Engineer: The target is the sulfur carrier protein TusA from Enterobacterales: MILNLIGLRCPEPIMVIRKTIRNIKKNEKILVLSDDPATKRDIPNFCYFMEHQLLKHEITIKPYRFLLKKGL

The starting antibody Fv, numbered sequentially along each chain, is: VH: QVQLVQSGAELKKPGSSVKVSCKASGYTFSTDDINWVKQAPGQGLEWIGRIDLELDTRHYNQDFKDKATLTVDKSTNTAYMELSSLRSEDTAVYYCARKEDDENSDWGQGTLVTVSS VL: DIQMTQSPSTLSASVGDRVTITCKASENVLYYVSWYQQKPGKAPKLLIYGAKRLKTGVPSRFSGSGSGTDFTLTISSLQPDDFATYYCGQTYIDPYTFGQGTKVEVK

Here is the predicted structure of the unmutated complex.
């Protein structure tokens, strides 16, 4: 699943990710695209504290890419 | 169990090249990153780069972009690192390591590359 | 590039001692710090990932703490098998970087 959040700004990216993750099954993957600098910290922190896996993060060049895997 | 098995030690002359292999056993390459790390004699660890197997992309430490070329053969579960234009400062043990998210990191046994005239 | 500075460079200790090694990142790396153990002639071995998460099979006397820029590896009661060199490393931003190492040796 690809989740395009380009153009969204804090707090909208995390709100959309949280809603999307609620509606998928454990071990399902989401490729998140973003361009808000806040997501460089917010998405990794969300995954860490909510116990989802952040399999990949590419934050050097826009759009930023985050490959998430739902944990719990 | 997961193992990364690297090719054997190499003795090379300045100006030549070498290709180090890193074969996975116990799993098939899929979404992992394969990283390459240099350790010169008596020195610490220096990251060379990684291959993103899922996205088929390569990421290099700028210090190695003209030295190292990273490739993968998914059909044989083998990653490769080629070092070009070898010089004496390229003498080191080279490791491959897989990184699976924040939960796992497995290292190959290392490959000694010695460059001497 | 993010510099990882370990402290101390060398540490003399006895079996049973509490050992603490610190690692400071030049920039915020969140929780993307791992700790590795390396013995002479061997590959590095992952001990701690995500700053505080213990890898499966690693003894519980090893622990990690910290976030942001300041990180600590602790060995609660040093065992004979723990004399080795320890590295921290960050995987938040390319290039990935390692601390210079801490050699833990017999007092």

Analyst: Every structure and binding effect here is a computed prediction, not a measurement.

Engineer: Is heavy Thr31Ile/Leu55Arg predicted to harm or help the complex?

Analyst: Neither; it is roughly neutral. Heavy Ile31 keeps the backbone hydrogen bond to target Lys56 and adds packing on target Leu55 and Leu67. Heavy position 55 leaves target Lys56 for Arg65, a like charge. Gains and costs may cancel.

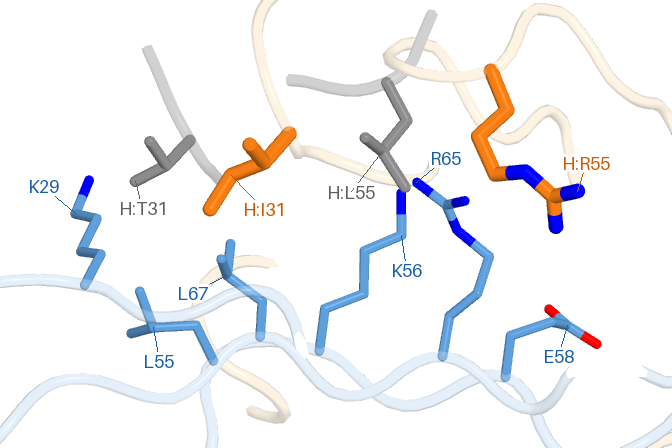
Heavy Thr31Ile/Leu55Arg near target Leu55, Lys56, Arg65 and Leu67, with old side chains gray, new ones orange and target residues blue. Dashes in these pictures mark polar contacts in a single prediction; the description keeps to bonds found in a majority of the models.

Engineer: With light Tyr92Leu, does the modelled grip change?

Analyst: Yes, it weakens. This CDR-L3 tyrosine hydrogen-bonds to the backbone of target Lys40 and rests on Ile59. Leucine keeps the backbone bond to target His57 but loses those contacts, and the pose shifts. The long ring and its hydroxyl probably matter.

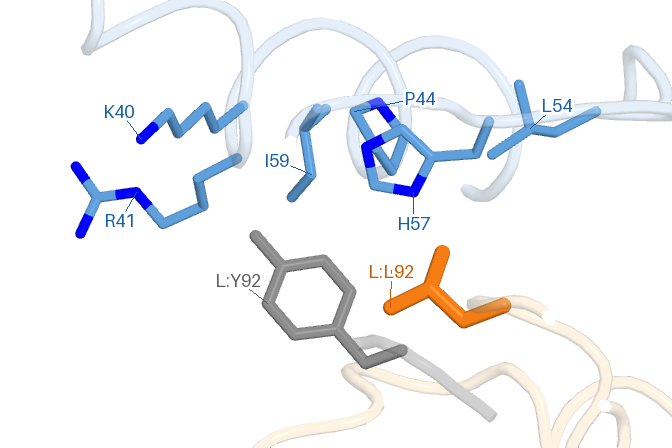
Light Tyr92Leu with target Lys40, His57 and Ile59.

Engineer: Claim: light Leu30Gln/Tyr92Gln is predicted to outbind the current lead. Agree?

Analyst: Disagree; it does far worse, with no reliable placement on the target. Polar amides replace both that tyrosine and the leucine lying against target Arg41 and Pro44. Lost hydrophobic packing is a plausible cause, though neither change is isolated.

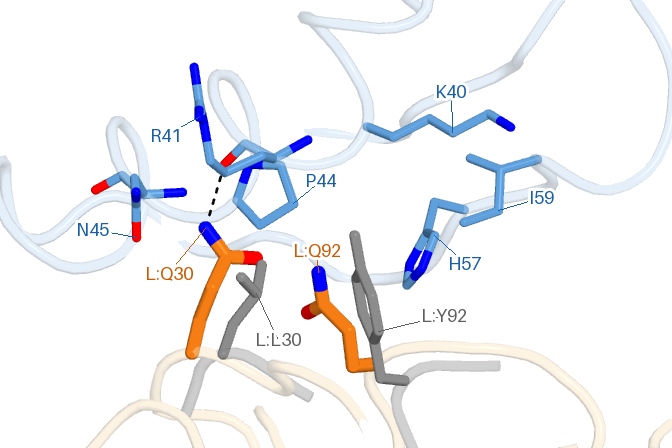
Light Leu30Gln/Tyr92Gln with target Lys40, Arg41, Pro44 and Ile59.

Engineer: Is heavy Asp101Asn expected to hurt or help?

Analyst: Neither. Both side chains sit against target Leu55 from CDR-H3, so the negative charge seems dispensable.

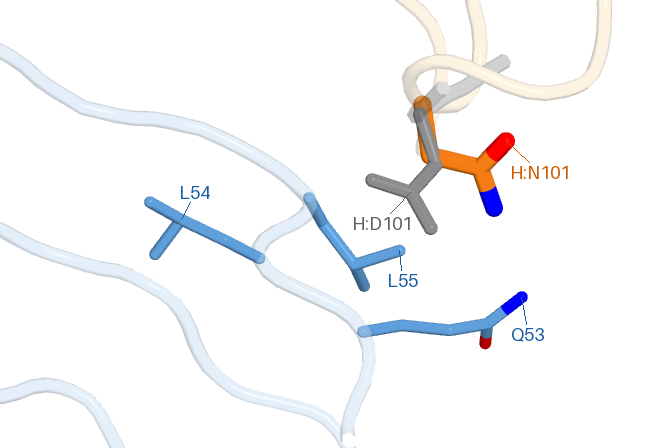
Heavy Asp101Asn beside target Leu55.

Engineer: If we swap in light Arg53Tyr, is the predicted hold any different?

Analyst: Yes, it is weaker. Tyrosine still packs on target Tyr48, but arginine's hydrogen bond to that backbone goes, as does packing by light Lys52. A flexible side chain may fit better here.

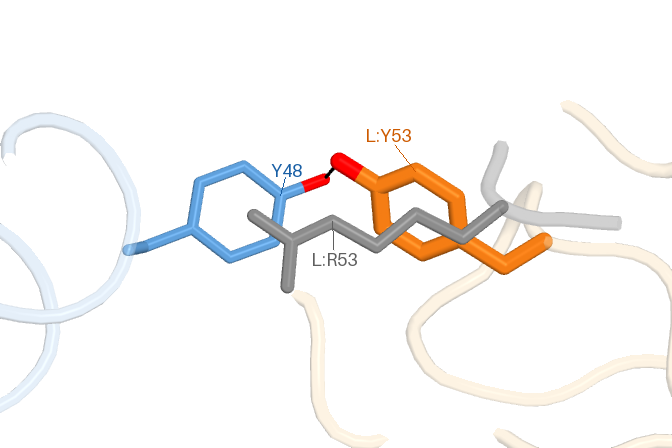
Light Arg53Tyr beside target Tyr48.

Engineer: Claim: light Tyr31Leu improves predicted binding. Agree?

Analyst: Disagree; it worsens it. The tyrosine lies on target Pro44 and Tyr48 and hydrogen-bonds to the proline's backbone. Leucine, lacking a hydroxyl, touches target Tyr48 and Phe49 instead. Heavy Asp33 also loses its salt bridge to target Lys56.

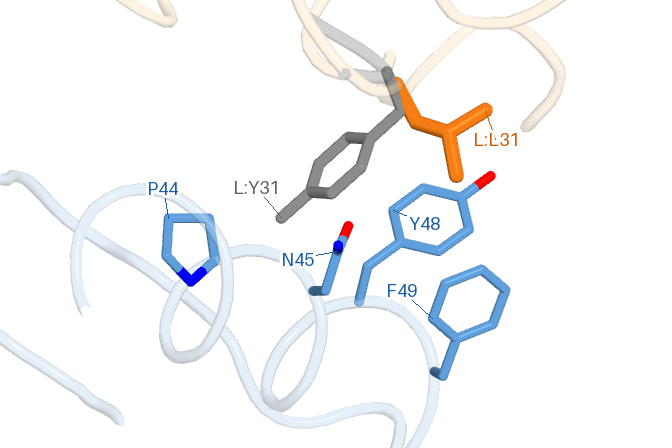
Light Tyr31Leu with target Pro44, Tyr48 and Phe49.

Engineer: Is light Thr91Leu/Tyr92His harmful or helpful in the model?

Analyst: Very harmful; no dependable pose emerges. Light Thr91 only grazes target His57, so leucine might crowd it, while histidine may be too short to replace tyrosine's bond to target Lys40. The effects cannot be separated.

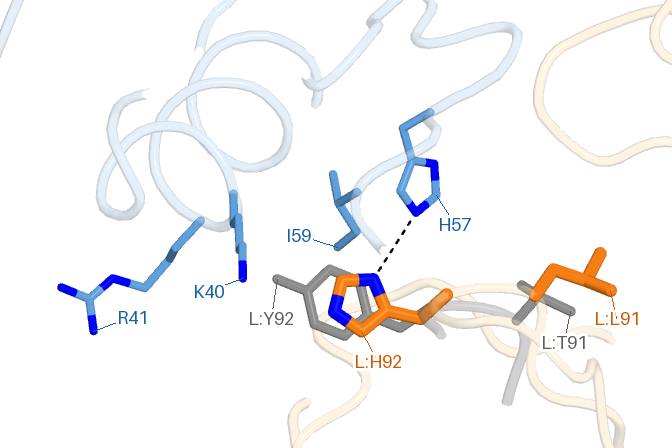
Light Thr91Leu/Tyr92His with target Lys40, His57 and Ile59.

Engineer: Does heavy Thr31Ser alter the computed grip?

Analyst: Not really. The backbone bond to target Lys56 fades to a marginal touch without evident cost, so this position looks tolerant.

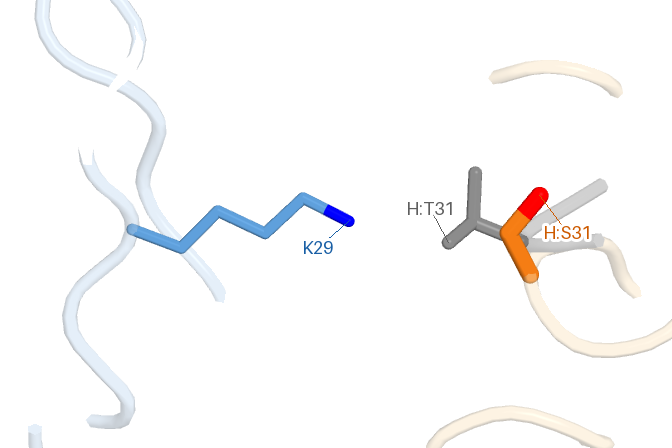
Heavy Thr31Ser with target Lys29.

Engineer: Claim: heavy Thr57Ser should bind better in the model. Agree?

Analyst: Agree, and it becomes the current lead. Threonine has no stable target contact in this CDR-H2 position, whereas serine hydrogen-bonds to target Glu58, and heavy Leu55 now packs there too. Dropping the methyl group may let the hydroxyl turn toward the carboxylate.

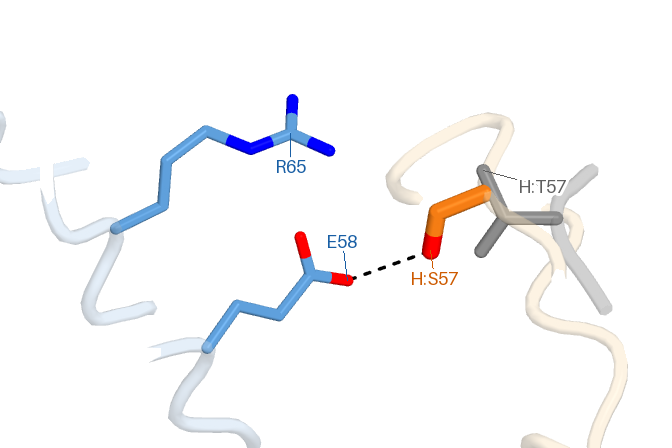
Heavy Thr57Ser with target Glu58 and Arg65.

Engineer: Is heavy Arg50Thr/Leu55Ile predicted to harm or help?

Analyst: Harm. In the current lead, heavy Arg50 only brushes target His57 and Glu58, but heavy Leu55 packs on target Lys56 and Glu58 and bonds through its backbone to Arg65. Neither replacement keeps a lasting contact. Isoleucine's earlier branching may fit poorly, though losing arginine could contribute.

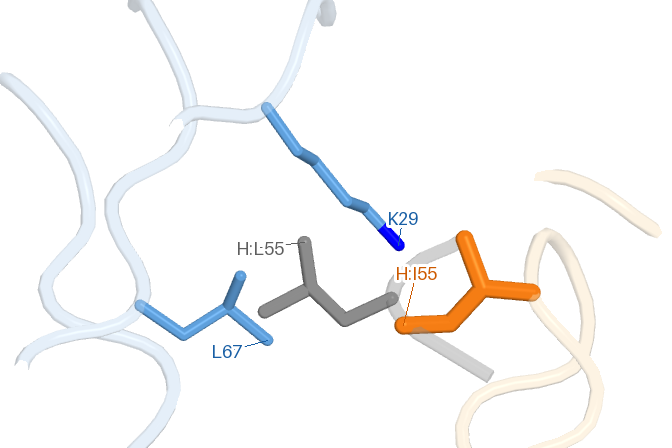
Heavy Leu55Ile with target Lys29 and Leu67, the old binder overlaid on the new pose.

Engineer: With heavy Ile34Val/Asp52Val, does the modelled binder hold on differently?

Analyst: Yes, better, and both changes join the current lead. Heavy Asp52 forms a salt bridge with target Lys56 but sits close to the negative Glu58. Valine keeps the packing on that lysine without the repulsion, which may outweigh the lost bridge. Light Asp94 also gains a hydrogen bond to target Thr60. Heavy position 34 makes no steady contact either way, but an indirect contribution remains possible.

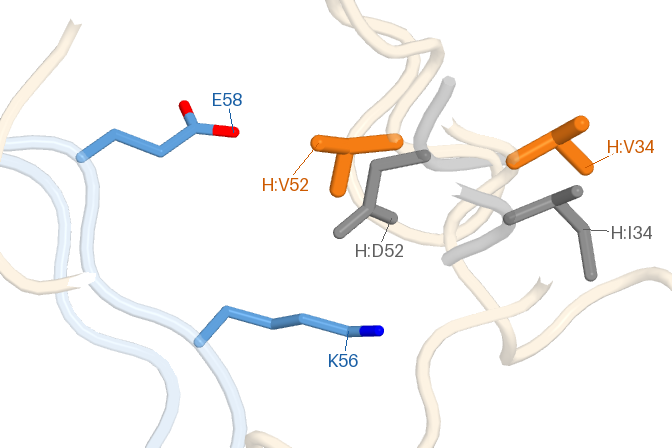
Heavy Ile34Val/Asp52Val with target Lys56 and Glu58.

Engineer: Claim: heavy Asp101Lys with light Ile93Leu beats the current lead in predicted binding. Agree?

Analyst: Disagree; it is far worse. The lysine packs on target Gln53, and the leucine adds target His57 to isoleucine's contact with Ile59. But the pose moves, and heavy Thr31, Asp33 and Val52 all let go of target Lys56, probably a costly trade.

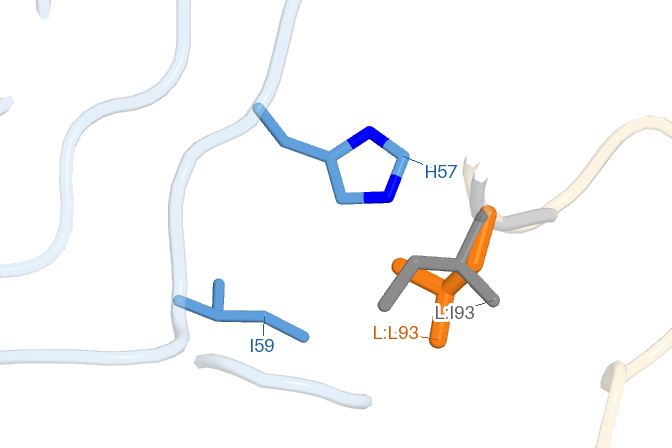
Light Ile93Leu with target His57 and Ile59, the old binder overlaid on the new pose.

Engineer: Is light Asn28Tyr/Asp94Thr expected to hurt or help?

Analyst: Hurt. Tyrosine packs on target Arg41 as asparagine does, and threonine still hydrogen-bonds to target Thr60, now through the backbone too. The contacts don't explain the decline.

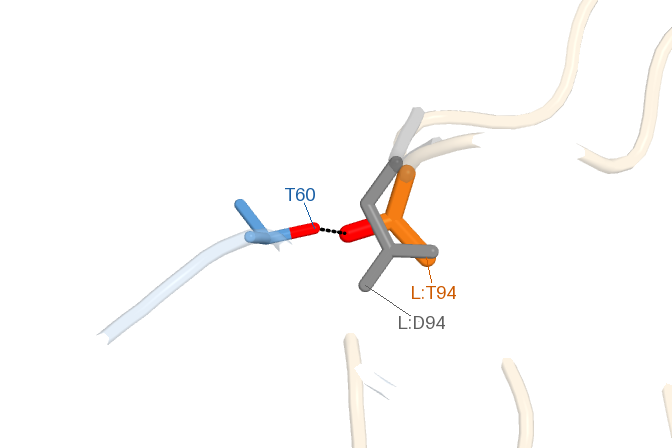
Light Asp94Thr beside target Thr60.

Engineer: If we swap in heavy Ser57His with light Asn28Gln, does the predicted hold change?

Analyst: Yes, it is much weaker. The histidine bonds to target Lys56 instead of Glu58, and the glutamine scarcely reaches target Arg41. The binder shifts, breaking heavy Asp33's salt bridge. The ring may be too bulky for serine's place, though both changes are suspects.

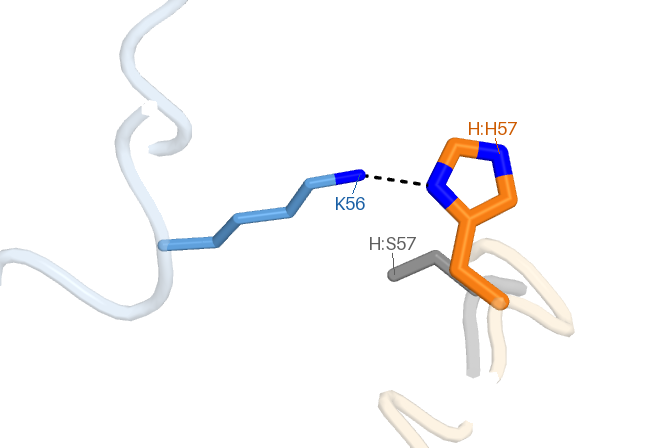
Heavy Ser57His with target Lys56, the old binder overlaid on the new pose.

Engineer: Claim: heavy Ser57Arg with light Tyr92Ile is the stronger predicted binder. Agree?

Analyst: Disagree; it is far worse, and its placement is uncertain. Arginine could in principle pair with target Glu58, but this variant gives up both serine's small hydroxyl and the tyrosine reaching target Lys40 and Ile59. Either loss could be responsible.

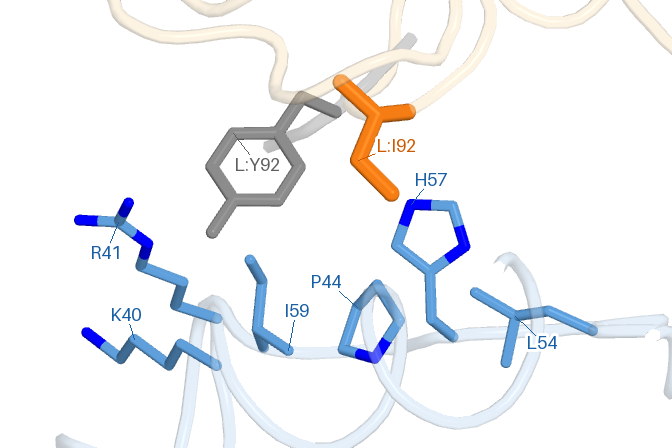
Light Tyr92Ile with target Lys40, His57 and Ile59.

Engineer: Is heavy Asp101Lys with light Tyr32Leu harmful or helpful in the model?

Analyst: Helpful, so both enter the current lead. The lysine, like the aspartate, only skims the target near Gln53. Leucine gives up tyrosine's packing on target Pro44 and hardly meets His57. Elsewhere, heavy Glu54 gains a salt bridge to target Lys56 and light Gly50 a backbone bond to target Tyr48, while light Asp94 leaves target Thr60. The benefit may be indirect, and neither change can claim it alone.

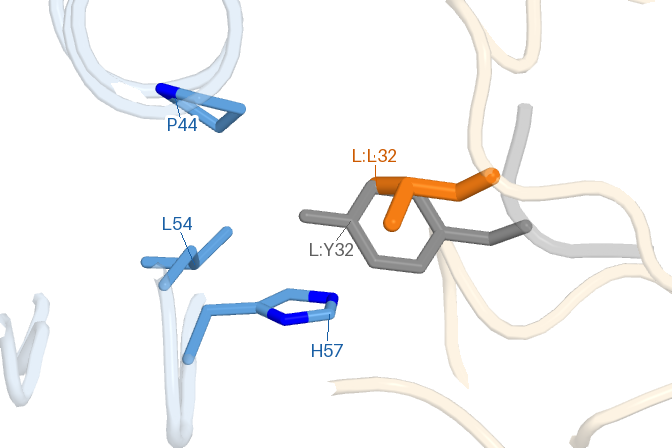
Light Tyr32Leu with target Pro44, Leu54 and His57.

Engineer: With heavy Leu53Glu and light Ile93Leu, is the computed grip any different?

Analyst: Yes, far weaker. Heavy position 53 has no steady target contact before or after, and light Leu93 still meets target Ile59. Heavy Glu54 stops packing on target Lys56, but that hardly explains such a drop. Both variants containing light Ile93Leu fare badly, which casts suspicion on it without isolating it.

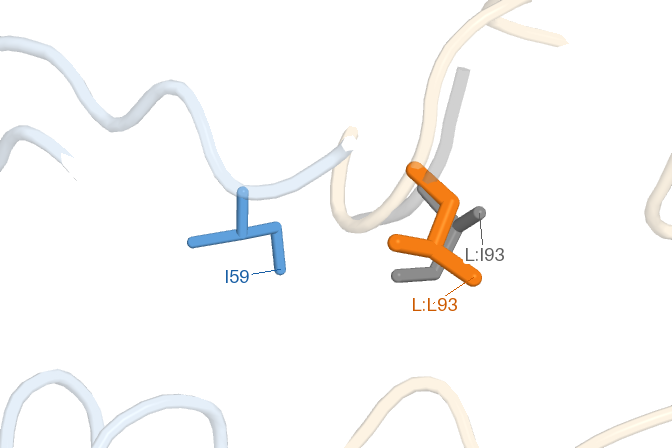
Light Ile93Leu beside target Ile59.

Engineer: Which design comes out best overall?

Analyst: The one carrying heavy Ile34Val/Asp52Val/Thr57Ser/Asp101Lys and light Tyr32Leu. It has a confident modelled interface and is predicted to bind far better than the start: VH: QVQLVQSGAELKKPGSSVKVSCKASGYTFSTDDVNWVKQAPGQGLEWIGRIVLELDSRHYNQDFKDKATLTVDKSTNTAYMELSSLRSEDTAVYYCARKEKDENSDWGQGTLVTVSS VL: DIQMTQSPSTLSASVGDRVTITCKASENVLYLVSWYQQKPGKAPKLLIYGAKRLKTGVPSRFSGSGSGTDFTLTISSLQPDDFATYYCGQTYIDPYTFGQGTKVEVK

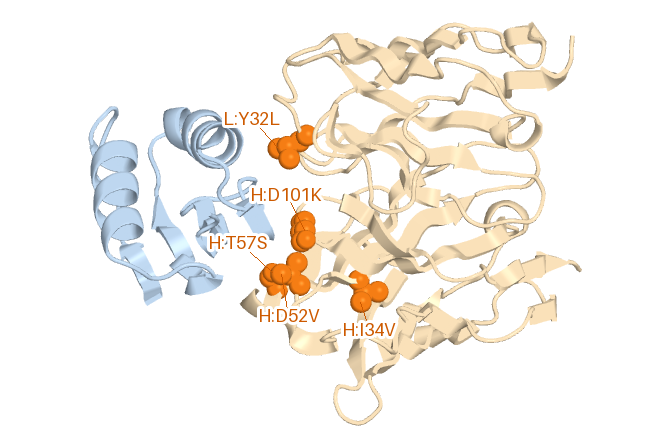
The final complex, with the target pale blue, the binder pale orange and side chains that differ from the start as orange spheres.

Engineer: So what does this target want from a binder?

Analyst: Around target Lys56 and Glu58, the predictions favor complementary charge and close packing. Heavy Asp33 and Glu54 pair with the lysine, Val52 and Leu55 supply nonpolar contact, and Ser57 and His59 hydrogen-bond to the glutamate.

On the target's helix, they favor light Leu30 against Arg41 and Pro44, and tyrosines at light 31 and 92, combining ring packing with hydrogen bonds to the target backbone. Light Lys52 and Arg53 lay long side chains against target Tyr48, and light Ile93 covers target Ile59. Heavy 31 and 101 appear more forgiving.

The predictions argue against replacing light Tyr31 or Tyr92, or putting tyrosine at light 53. More tentatively, since these changes come paired with others, they disfavor bulk at heavy 57, leucine at light 93 and an acid at heavy 52, next to target Glu58.